Reshaping a nanobody against a UspA domain protein

The target is a UspA domain protein from Salisediminibacterium: MNIVPHYEDAILEVTVDGEFTDEEITRLEAHFKEMKAGHSQVKMLLVIDNIHVTLKGLIEDLKFDMKYWNDFDKIAVVSDKKSVEIVTRLSSVLPKLEMKHFTLSKVTDATSWLKE

The binder starts as this nanobody, numbered sequentially along its chain: QVQLVESGGGLVQAGGSLRLSCAASESTSSIRTLGWFRQAPGPEREFVATILTRSGLIYYRNSVKGRFTISRDNAKNTVYLQMNNMKPEDTAVYYCAASRSSTFSDAEGFEYWGQGTQVTVSS

The predicted pose of the binder on its target:
Amino acid sequence: MNIVPHYEDAILEVTVDGEFTDEEITRLEAHFKEMKAGHSQVKMLLVIDNIHVTLKGLIEDLKFDMKYWNDFDKIAVVSDKKSVEIVTRLSSVLPKLEMKHFTLSKVTDATSWLKE
Amino acid sequence: QVQLVESGGGLVQAGGSLRLSCAASESTSSIRTLGWFRQAPGPEREFVATILTRSGLIYYRNSVKGRFTISRDNAKNTVYLQMNNMKPEDTAVYYCAASRSSTFSDAEGFEYWGQGTQVTVSS
């Protein structure tokens, strides 16, 4: 997993290569808390760079707590897996959160969208 | 009921390799997390590696990442731990574990445990 905090833009860039460590999860939580302390809303660039990892599987296995979703105003999901249906469904039930799917070749477009 | 049986433990020299296997008695379709823990003489079971079955995410203890690899064969209902570049501090009883819940490293989140296999790394 690769974690790049962009504090000036309030963008948390996370690349999921399919492997994590306990130290990496601890660092992710620390970056999120620091970014949230300086901003009312945080954005995420989530890059899923593994052919076997899906956004649907991540949501099902990790059971994201709905309270954390309120801390985000935009999430860009970058994946070559078909994530559009899940992105559309989540956007309909979390009205404060905008989500958009991009292919891996469109990561620059995803970053530009997050900054709008 | 899922029953777990470990194999592949033994004695290895420092810098050597071992491959642990864990066979499940039944299909693991209801299992959300599979993994390995270890216990050296003394306190608690220590997290080593887990795999989340729906996402395919793999979690490692930081001290083993790059040396150990967890993998899974759904057709054989088997989980493996390939341990390379082993160190004396890797000496422990290794346990296979399974959970019906998504969990990462908390031993209390795992319902099913194997009997354990001894791994000894000589210096």

All structures here are models, and every effect on binding is predicted from them rather than measured.

The first candidate pairs Y59D with S102A. The binder's Tyr59, in CDR2, rests against the target's Phe20 and Ile25, while its Ser102, in CDR3, hydrogen-bonds to the backbone of target Asp61. Could these substitutions cost the binder some of its grip? Yes, the predicted grip loosens sharply, and no reliable bound arrangement emerges. Aspartate brings charge to a greasy patch and alanine removes a hydroxyl, so either could be responsible.

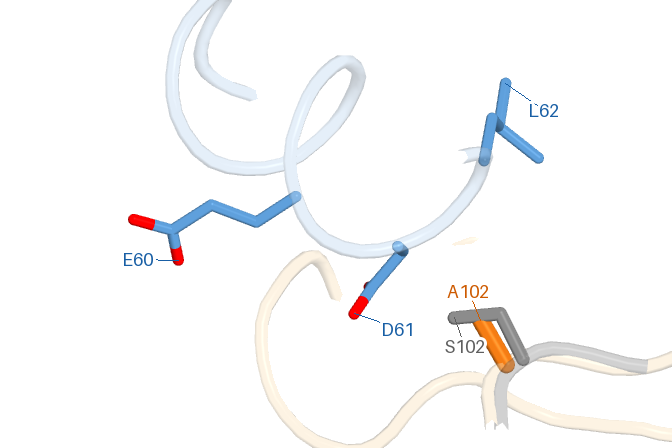
S102A overlaid on the earlier design's pose near target Glu60, Asp61 and Leu62, with the old side chain gray, the new one orange and target residues blue. In every panel, a dashed line is a polar contact in that particular model; some don't hold up in repeat predictions, and the text doesn't count them.

L52P replaces a CDR2 leucine that leans on target Asp61. Where does this candidate stand relative to the working design, still the starting sequence? Far behind in predicted binding, with no dependable placement on the target. Proline restricts the backbone and lacks an amide hydrogen, so it may distort CDR2 as well as removing the leucine's contact.

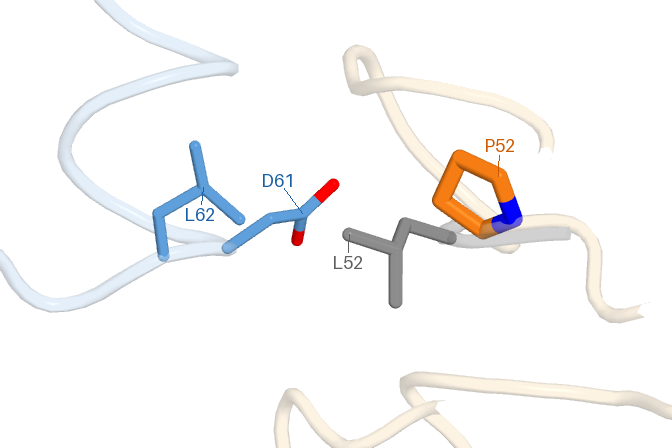
L52P overlaid on the earlier pose, beside target Asp61 and Leu62.

Next come L57F and S102T. The binder's Leu57, in CDR2, nestles among target Gly18, Phe20, Val53, Leu58 and Leu62, and Ser102 bonds to target Asp61. True or false: this candidate would outperform the working design? False, the two are predicted to roughly tie, and neither substitution is kept. Phenylalanine reaches target Val16 but gives up Leu62, while threonine only grazes target Asp61 and Phe64. The hydrophobic pocket seems to accept a ring, though the pairing could hide offsetting effects.

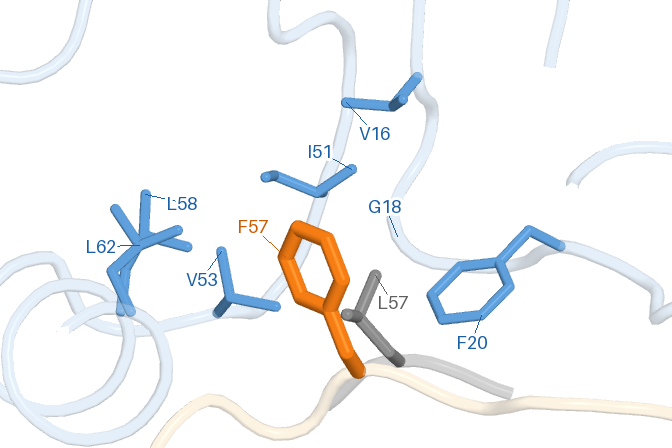
L57F among target Val16, Gly18, Phe20, Ile51, Val53, Leu58 and Leu62.

S55H changes a CDR2 serine that lies against target Gly57 and Leu58 and hydrogen-bonds to Asp61. Is it true that this candidate and the working design bind about equally? No, the candidate is predicted to bind far worse, and its position on the target is uncertain. A rigid imidazole probably cannot fit where the small hydroxyl meets this target helix.

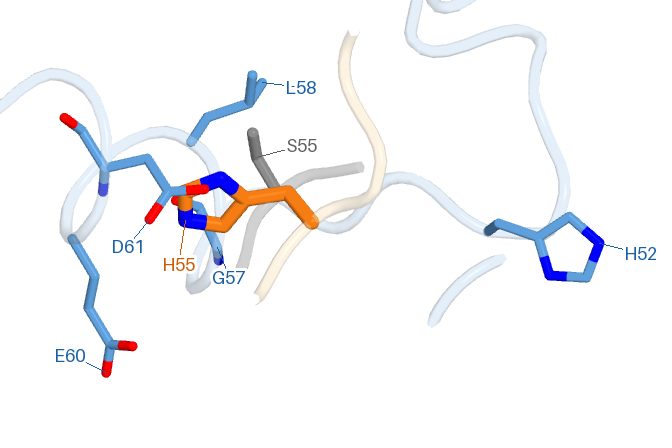
S55H overlaid on the earlier pose, near target Gly57, Leu58, Glu60 and Asp61.

L52E puts glutamate in place of the binder leucine that touches target Asp61. What consequence does it have for binding? Predicted binding becomes much weaker, and the model finds no convincing complex. Repulsion is a plausible cause, since the new carboxylate would face an acidic stretch of the target.

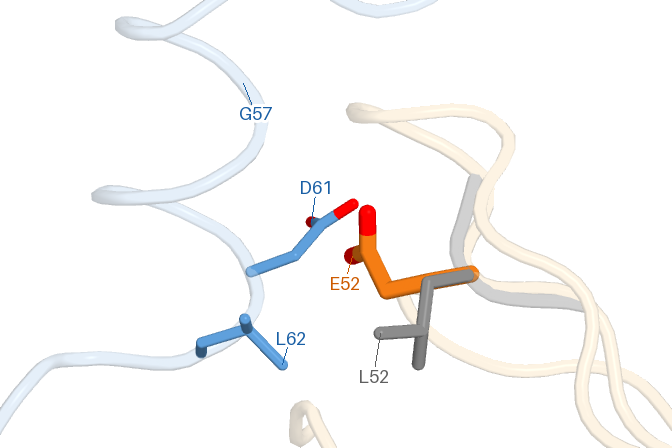
L52E overlaid on the earlier pose, with target Gly57, Asp61 and Leu62.

Another candidate combines L52N with I58Y. The binder's Leu52 touches target Asp61, while its Ile58, in CDR2, pairs backbone to backbone with target Gly18 and Phe20 and rests its side chain on Glu19. Could the pair loosen the binder's hold? Yes, the predicted hold is far weaker, with no trustworthy docked arrangement. Asparagine offers less nonpolar surface than leucine, and tyrosine might crowd the paired backbones, but their effects cannot be separated.

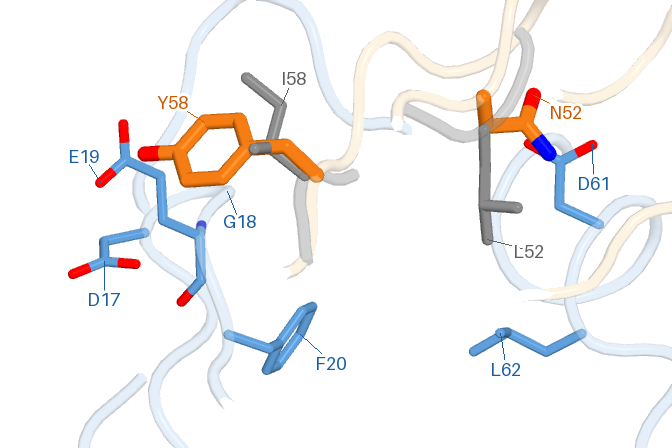
I58Y and L52N overlaid on the earlier pose, near target Asp17 through Phe20, Asp61 and Leu62.

I58S, alone, shrinks that same isoleucine beside target Glu19. Where does this leave the candidate against the working design? About level in predicted binding, so isoleucine stays. Serine loses the Glu19 contact but keeps the backbone bonds to target Gly18 and Phe20, suggesting that the main chain does most of the work here. Nearby, the binder's Lys65 trades its salt bridge with target Glu24 for contact with Glu19.

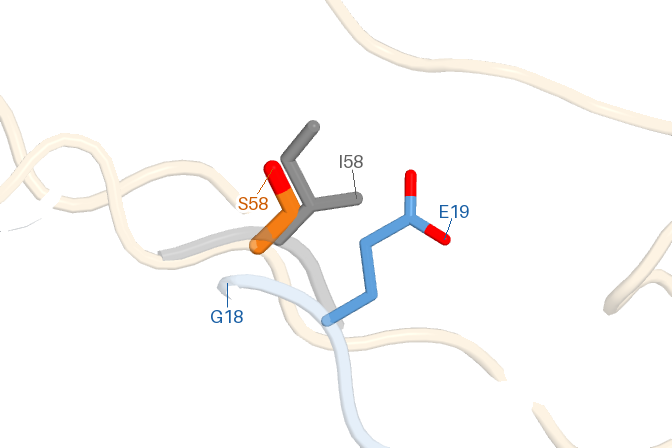
I58S beside target Gly18 and Glu19.

Y59V replaces the binder tyrosine lying on target Phe20 and Ile25. True or false: this candidate would outperform the working design? True, it is predicted to bind better, and it becomes the working design. Valine keeps those contacts and adds target Thr21. The binder's framework Phe47 now meets target Asp22, and its Arg54 and Ser55 hydrogen-bond to target Thr54, although the Lys65 salt bridge is lost. A compact, beta-branched side chain suits an extended backbone and may let the surfaces settle closer.

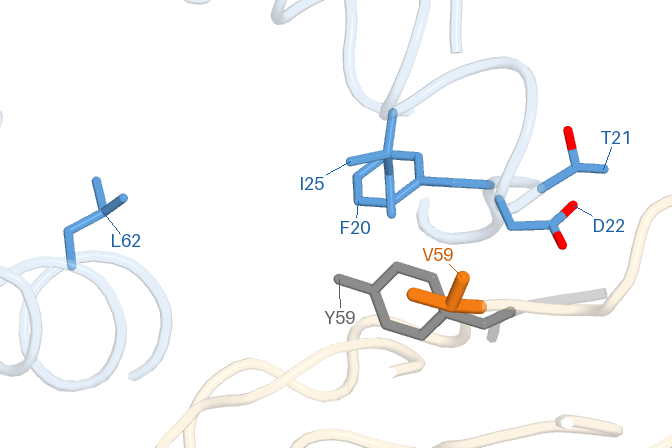
Y59V with target Phe20, Thr21, Asp22, Ile25 and Leu62.

With Val59 in place, the next candidate adds L52Y and F104R. The binder's Leu52 touches target Asp61, and its Phe104, in CDR3, now sits against target Ile25. Do the candidate and the working design bind about equally? No, the candidate is predicted to bind far better, and both substitutions are carried forward. Tyrosine spans target Asp61 and Leu62, arginine keeps the Ile25 contact, and the binder's Leu57 gains contact with target Gly57, Leu58 and Leu62. The ring may help seat CDR2, and a positive charge may suit this acidic surface, but neither substitution can claim the gain alone.

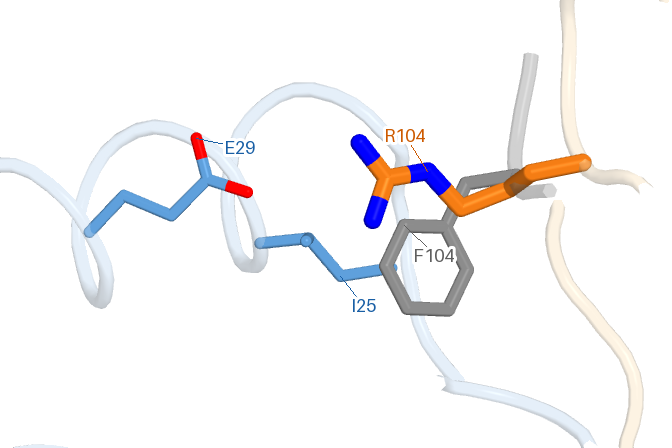
F104R near target Ile25 and Glu29.

S55M replaces the binder serine that still hydrogen-bonds to target Asp61. What does this do to binding? Predicted binding becomes weaker, so serine stays. Methionine lies against target Val53 and Gly57, but the hydrogen bond is gone. Its flexible chain apparently finds room, without the nonpolar contact making up for the lost bond.

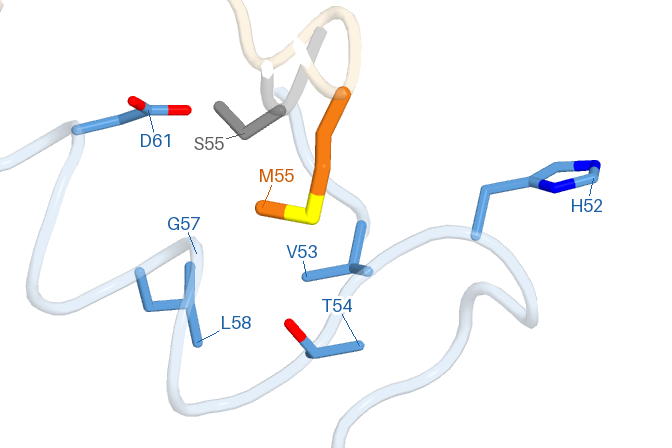
S55M near target His52, Val53, Thr54, Gly57, Leu58 and Asp61.

S55N offers a polar amide in place of the same hydroxyl bonded to target Asp61. Could it cost the binder some grip? Yes, a great deal in the prediction, which no longer places the binder with any certainty. Asparagine can donate hydrogen bonds, so polarity alone seems insufficient. The site probably depends on serine's small size and particular reach.

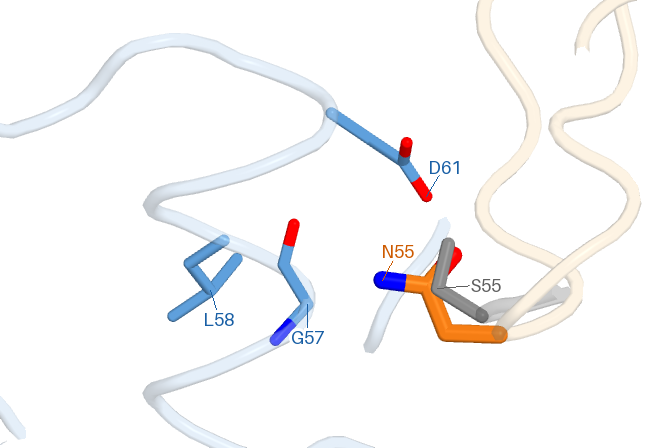
S55N overlaid on the earlier pose, with target Gly57, Leu58 and Asp61.

Now I58T comes with R104F. The binder's Ile58 makes backbone bonds to target Gly18 and Phe20, and its Arg104 touches target Ile25. Where does this candidate stand against the working design? Far behind in predicted binding, with no well-defined complex. Since serine was tolerated at 58 earlier, suspicion falls on the loss of arginine. Yet earlier designs docked with Phe104, and threonine is untested alone, so the cause remains open.

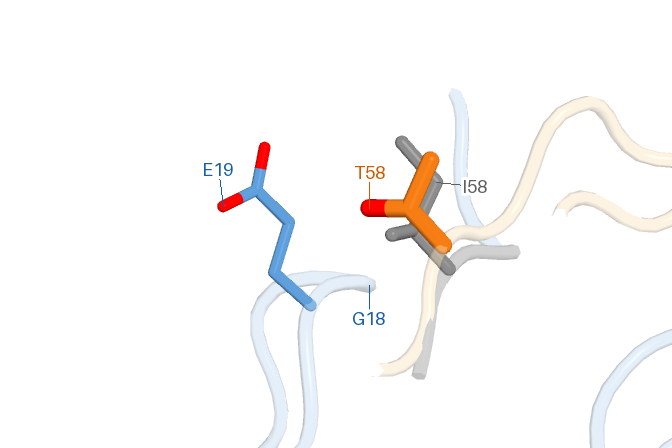
I58T overlaid on the earlier pose, beside target Gly18 and Glu19.

Y52K and I58K bring lysines into CDR2, where Tyr52 covers target Asp61 and Leu62 and Ile58 pairs with the target backbone. True or false: this candidate would outperform the working design? False, it is predicted to fall far short. Lys52 forms a salt bridge with target Asp65, and Lys58 keeps the backbone bonds and touches target Glu19. However, both Lys52 and the binder's Leu57 are out of contact with target Leu62. An exposed salt bridge may be poor compensation for that hydrophobic contact.

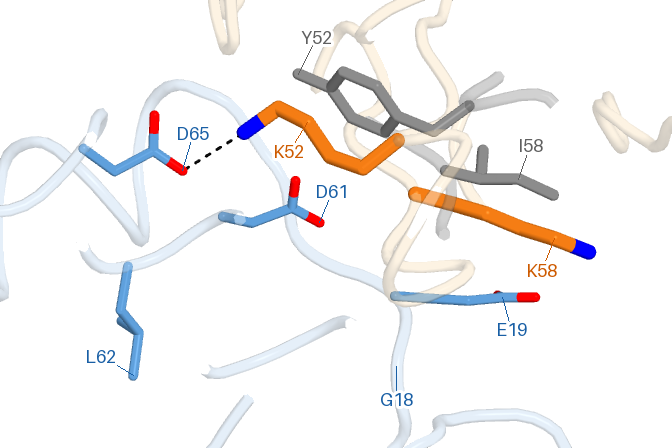
I58K and Y52K with target Gly18, Glu19, Asp61, Leu62 and Asp65.

R32D reverses the charge of a CDR1 residue that has no lasting contact with the target. Is binding about equal with and without it? Yes, the predictions are about the same, and the substitution is not adopted. Aspartate makes no lasting contact either, which probably explains why the reversal matters so little.

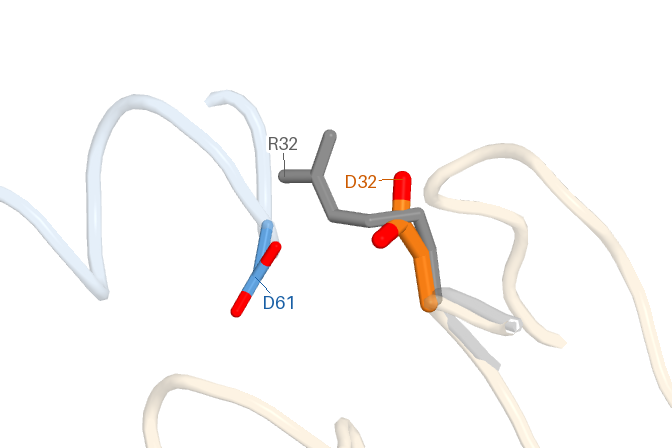
R32D with target Asp61.

Y52G removes the binder ring that covers target Asp61 and Leu62. What follows for binding? It is predicted to become much weaker. Glycine only brushes Asp61, and the binder's Leu57 loses target Gly57 and Leu62. This lone substitution suggests that tyrosine both supplies contact and supports its neighbor, though glycine's flexibility may also unsettle the loop.

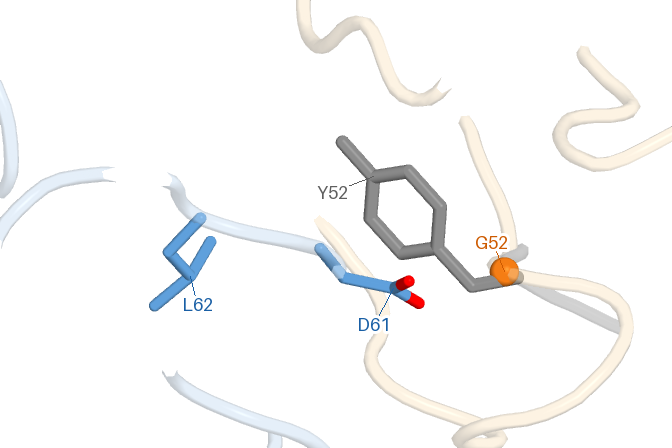
Y52G beside target Asp61 and Leu62.

V59I slightly enlarges the binder valine that contacts target Phe20, Thr21 and Ile25. Could that loosen the grip? No, the predicted grip stays about as before, and valine is retained. Isoleucine keeps those contacts and also reaches target Leu62. Either beta-branched hydrophobic residue seems to fit, and the extra reach brings no clear benefit.

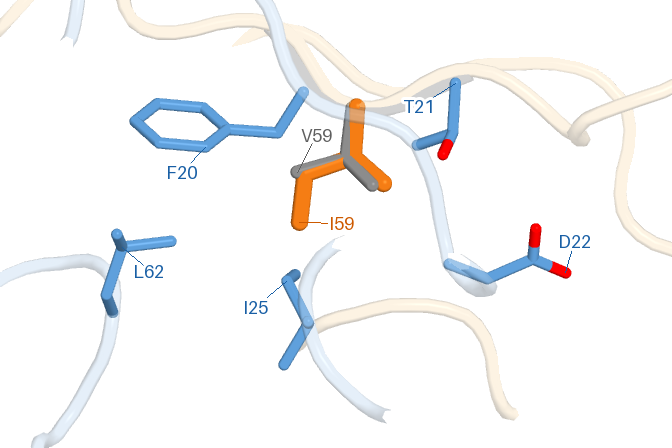
V59I among target Phe20, Thr21, Asp22, Ile25 and Leu62.

Y52R and I58V again alter the binder's ring over target Asp61 and Leu62 and its isoleucine paired with target Gly18 and Phe20. Where does this candidate stand? Far behind the working design in predicted binding. Valine preserves the backbone bonds and touches target Glu19, while arginine forms a salt bridge with target Asp65. As with lysine, binder positions 52 and 57 both lose target Leu62, and here Ser102 also loses its hydrogen bond to target Asp61. The recurring pattern points toward the missing tyrosine, without excluding an effect of valine.

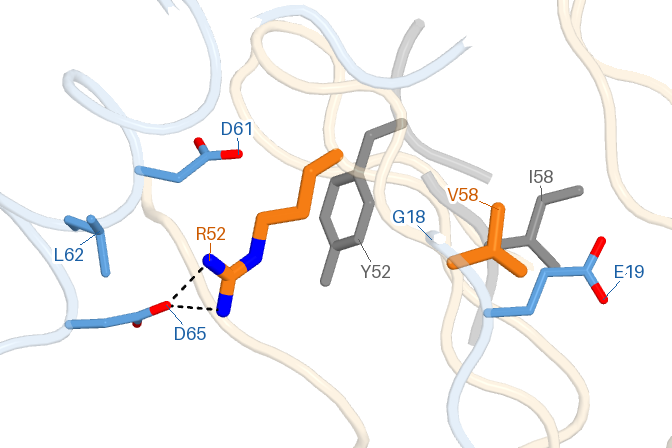
I58V and Y52R with target Gly18, Glu19, Asp61, Leu62 and Asp65.

V59M is paired with S102R. The binder's Val59 contacts target Phe20, Thr21 and Ile25, and its Ser102 hydrogen-bonds to target Asp61. True or false: this candidate would outperform the working design? False, it is predicted to bind far worse. Methionine loses Ile25, and arginine exchanges the hydrogen bond for a salt bridge with target Asp65 and contact with Phe64. The binder's Tyr52 also comes away from target Asp61 and Leu62, so one or both longer side chains may be shifting the interface.

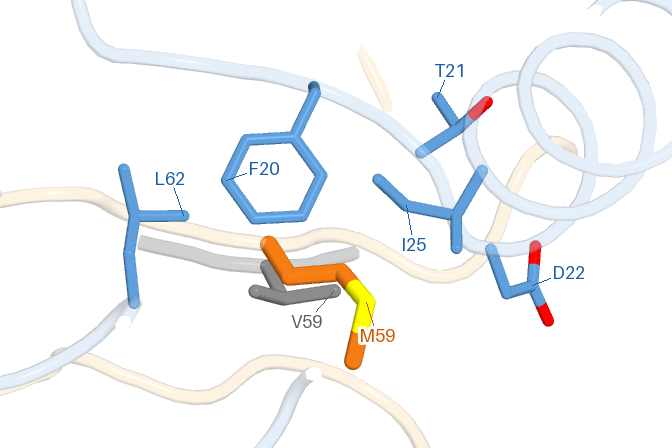
V59M with target Phe20, Thr21, Asp22, Ile25 and Leu62.

The best design overall carries L52Y, Y59V and F104R. It has a confidently modelled interface and is predicted to bind far better than the start.

Its sequence is: QVQLVESGGGLVQAGGSLRLSCAASESTSSIRTLGWFRQAPGPEREFVATIYTRSGLIVYRNSVKGRFTISRDNAKNTVYLQMNNMKPEDTAVYYCAASRSSTRSDAEGFEYWGQGTQVTVSS

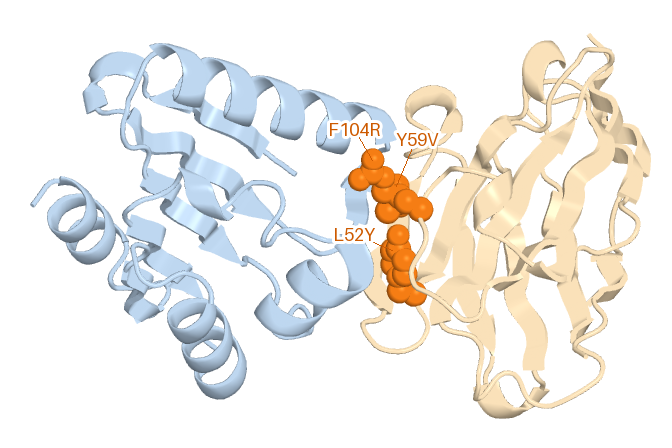
The whole final complex, with the target pale blue, the binder pale orange and the side chains that differ from the start shown as orange spheres.

The predictions favor a binder that pairs its backbone with the target's exposed strand and covers the hydrophobic surface beside it. Binder positions 58 and 60 supply the backbone bonds to target Gly18, Phe20 and Asp22, while framework Asn62 and Lys65 meet target Glu23 and Glu24. Position 57 suits a hydrophobic residue such as leucine, and position 59 a compact, beta-branched one, valine or isoleucine. Around target Asp61 and Leu62, the favored arrangement is tyrosine at binder position 52 with small, hydrogen-bonding serines at 55 and 102. Arginine at 104, against target Ile25, belongs to the best combination, though its own contribution is unresolved.

The predictions argue against proline, glycine or glutamate at 52, and against larger replacements for Ser55, even polar ones. They also discourage giving up contact with target Leu62 for charge pairing: acidic as this target is, every candidate that gains a salt bridge to its Asp65 loses that contact and is predicted to bind far worse.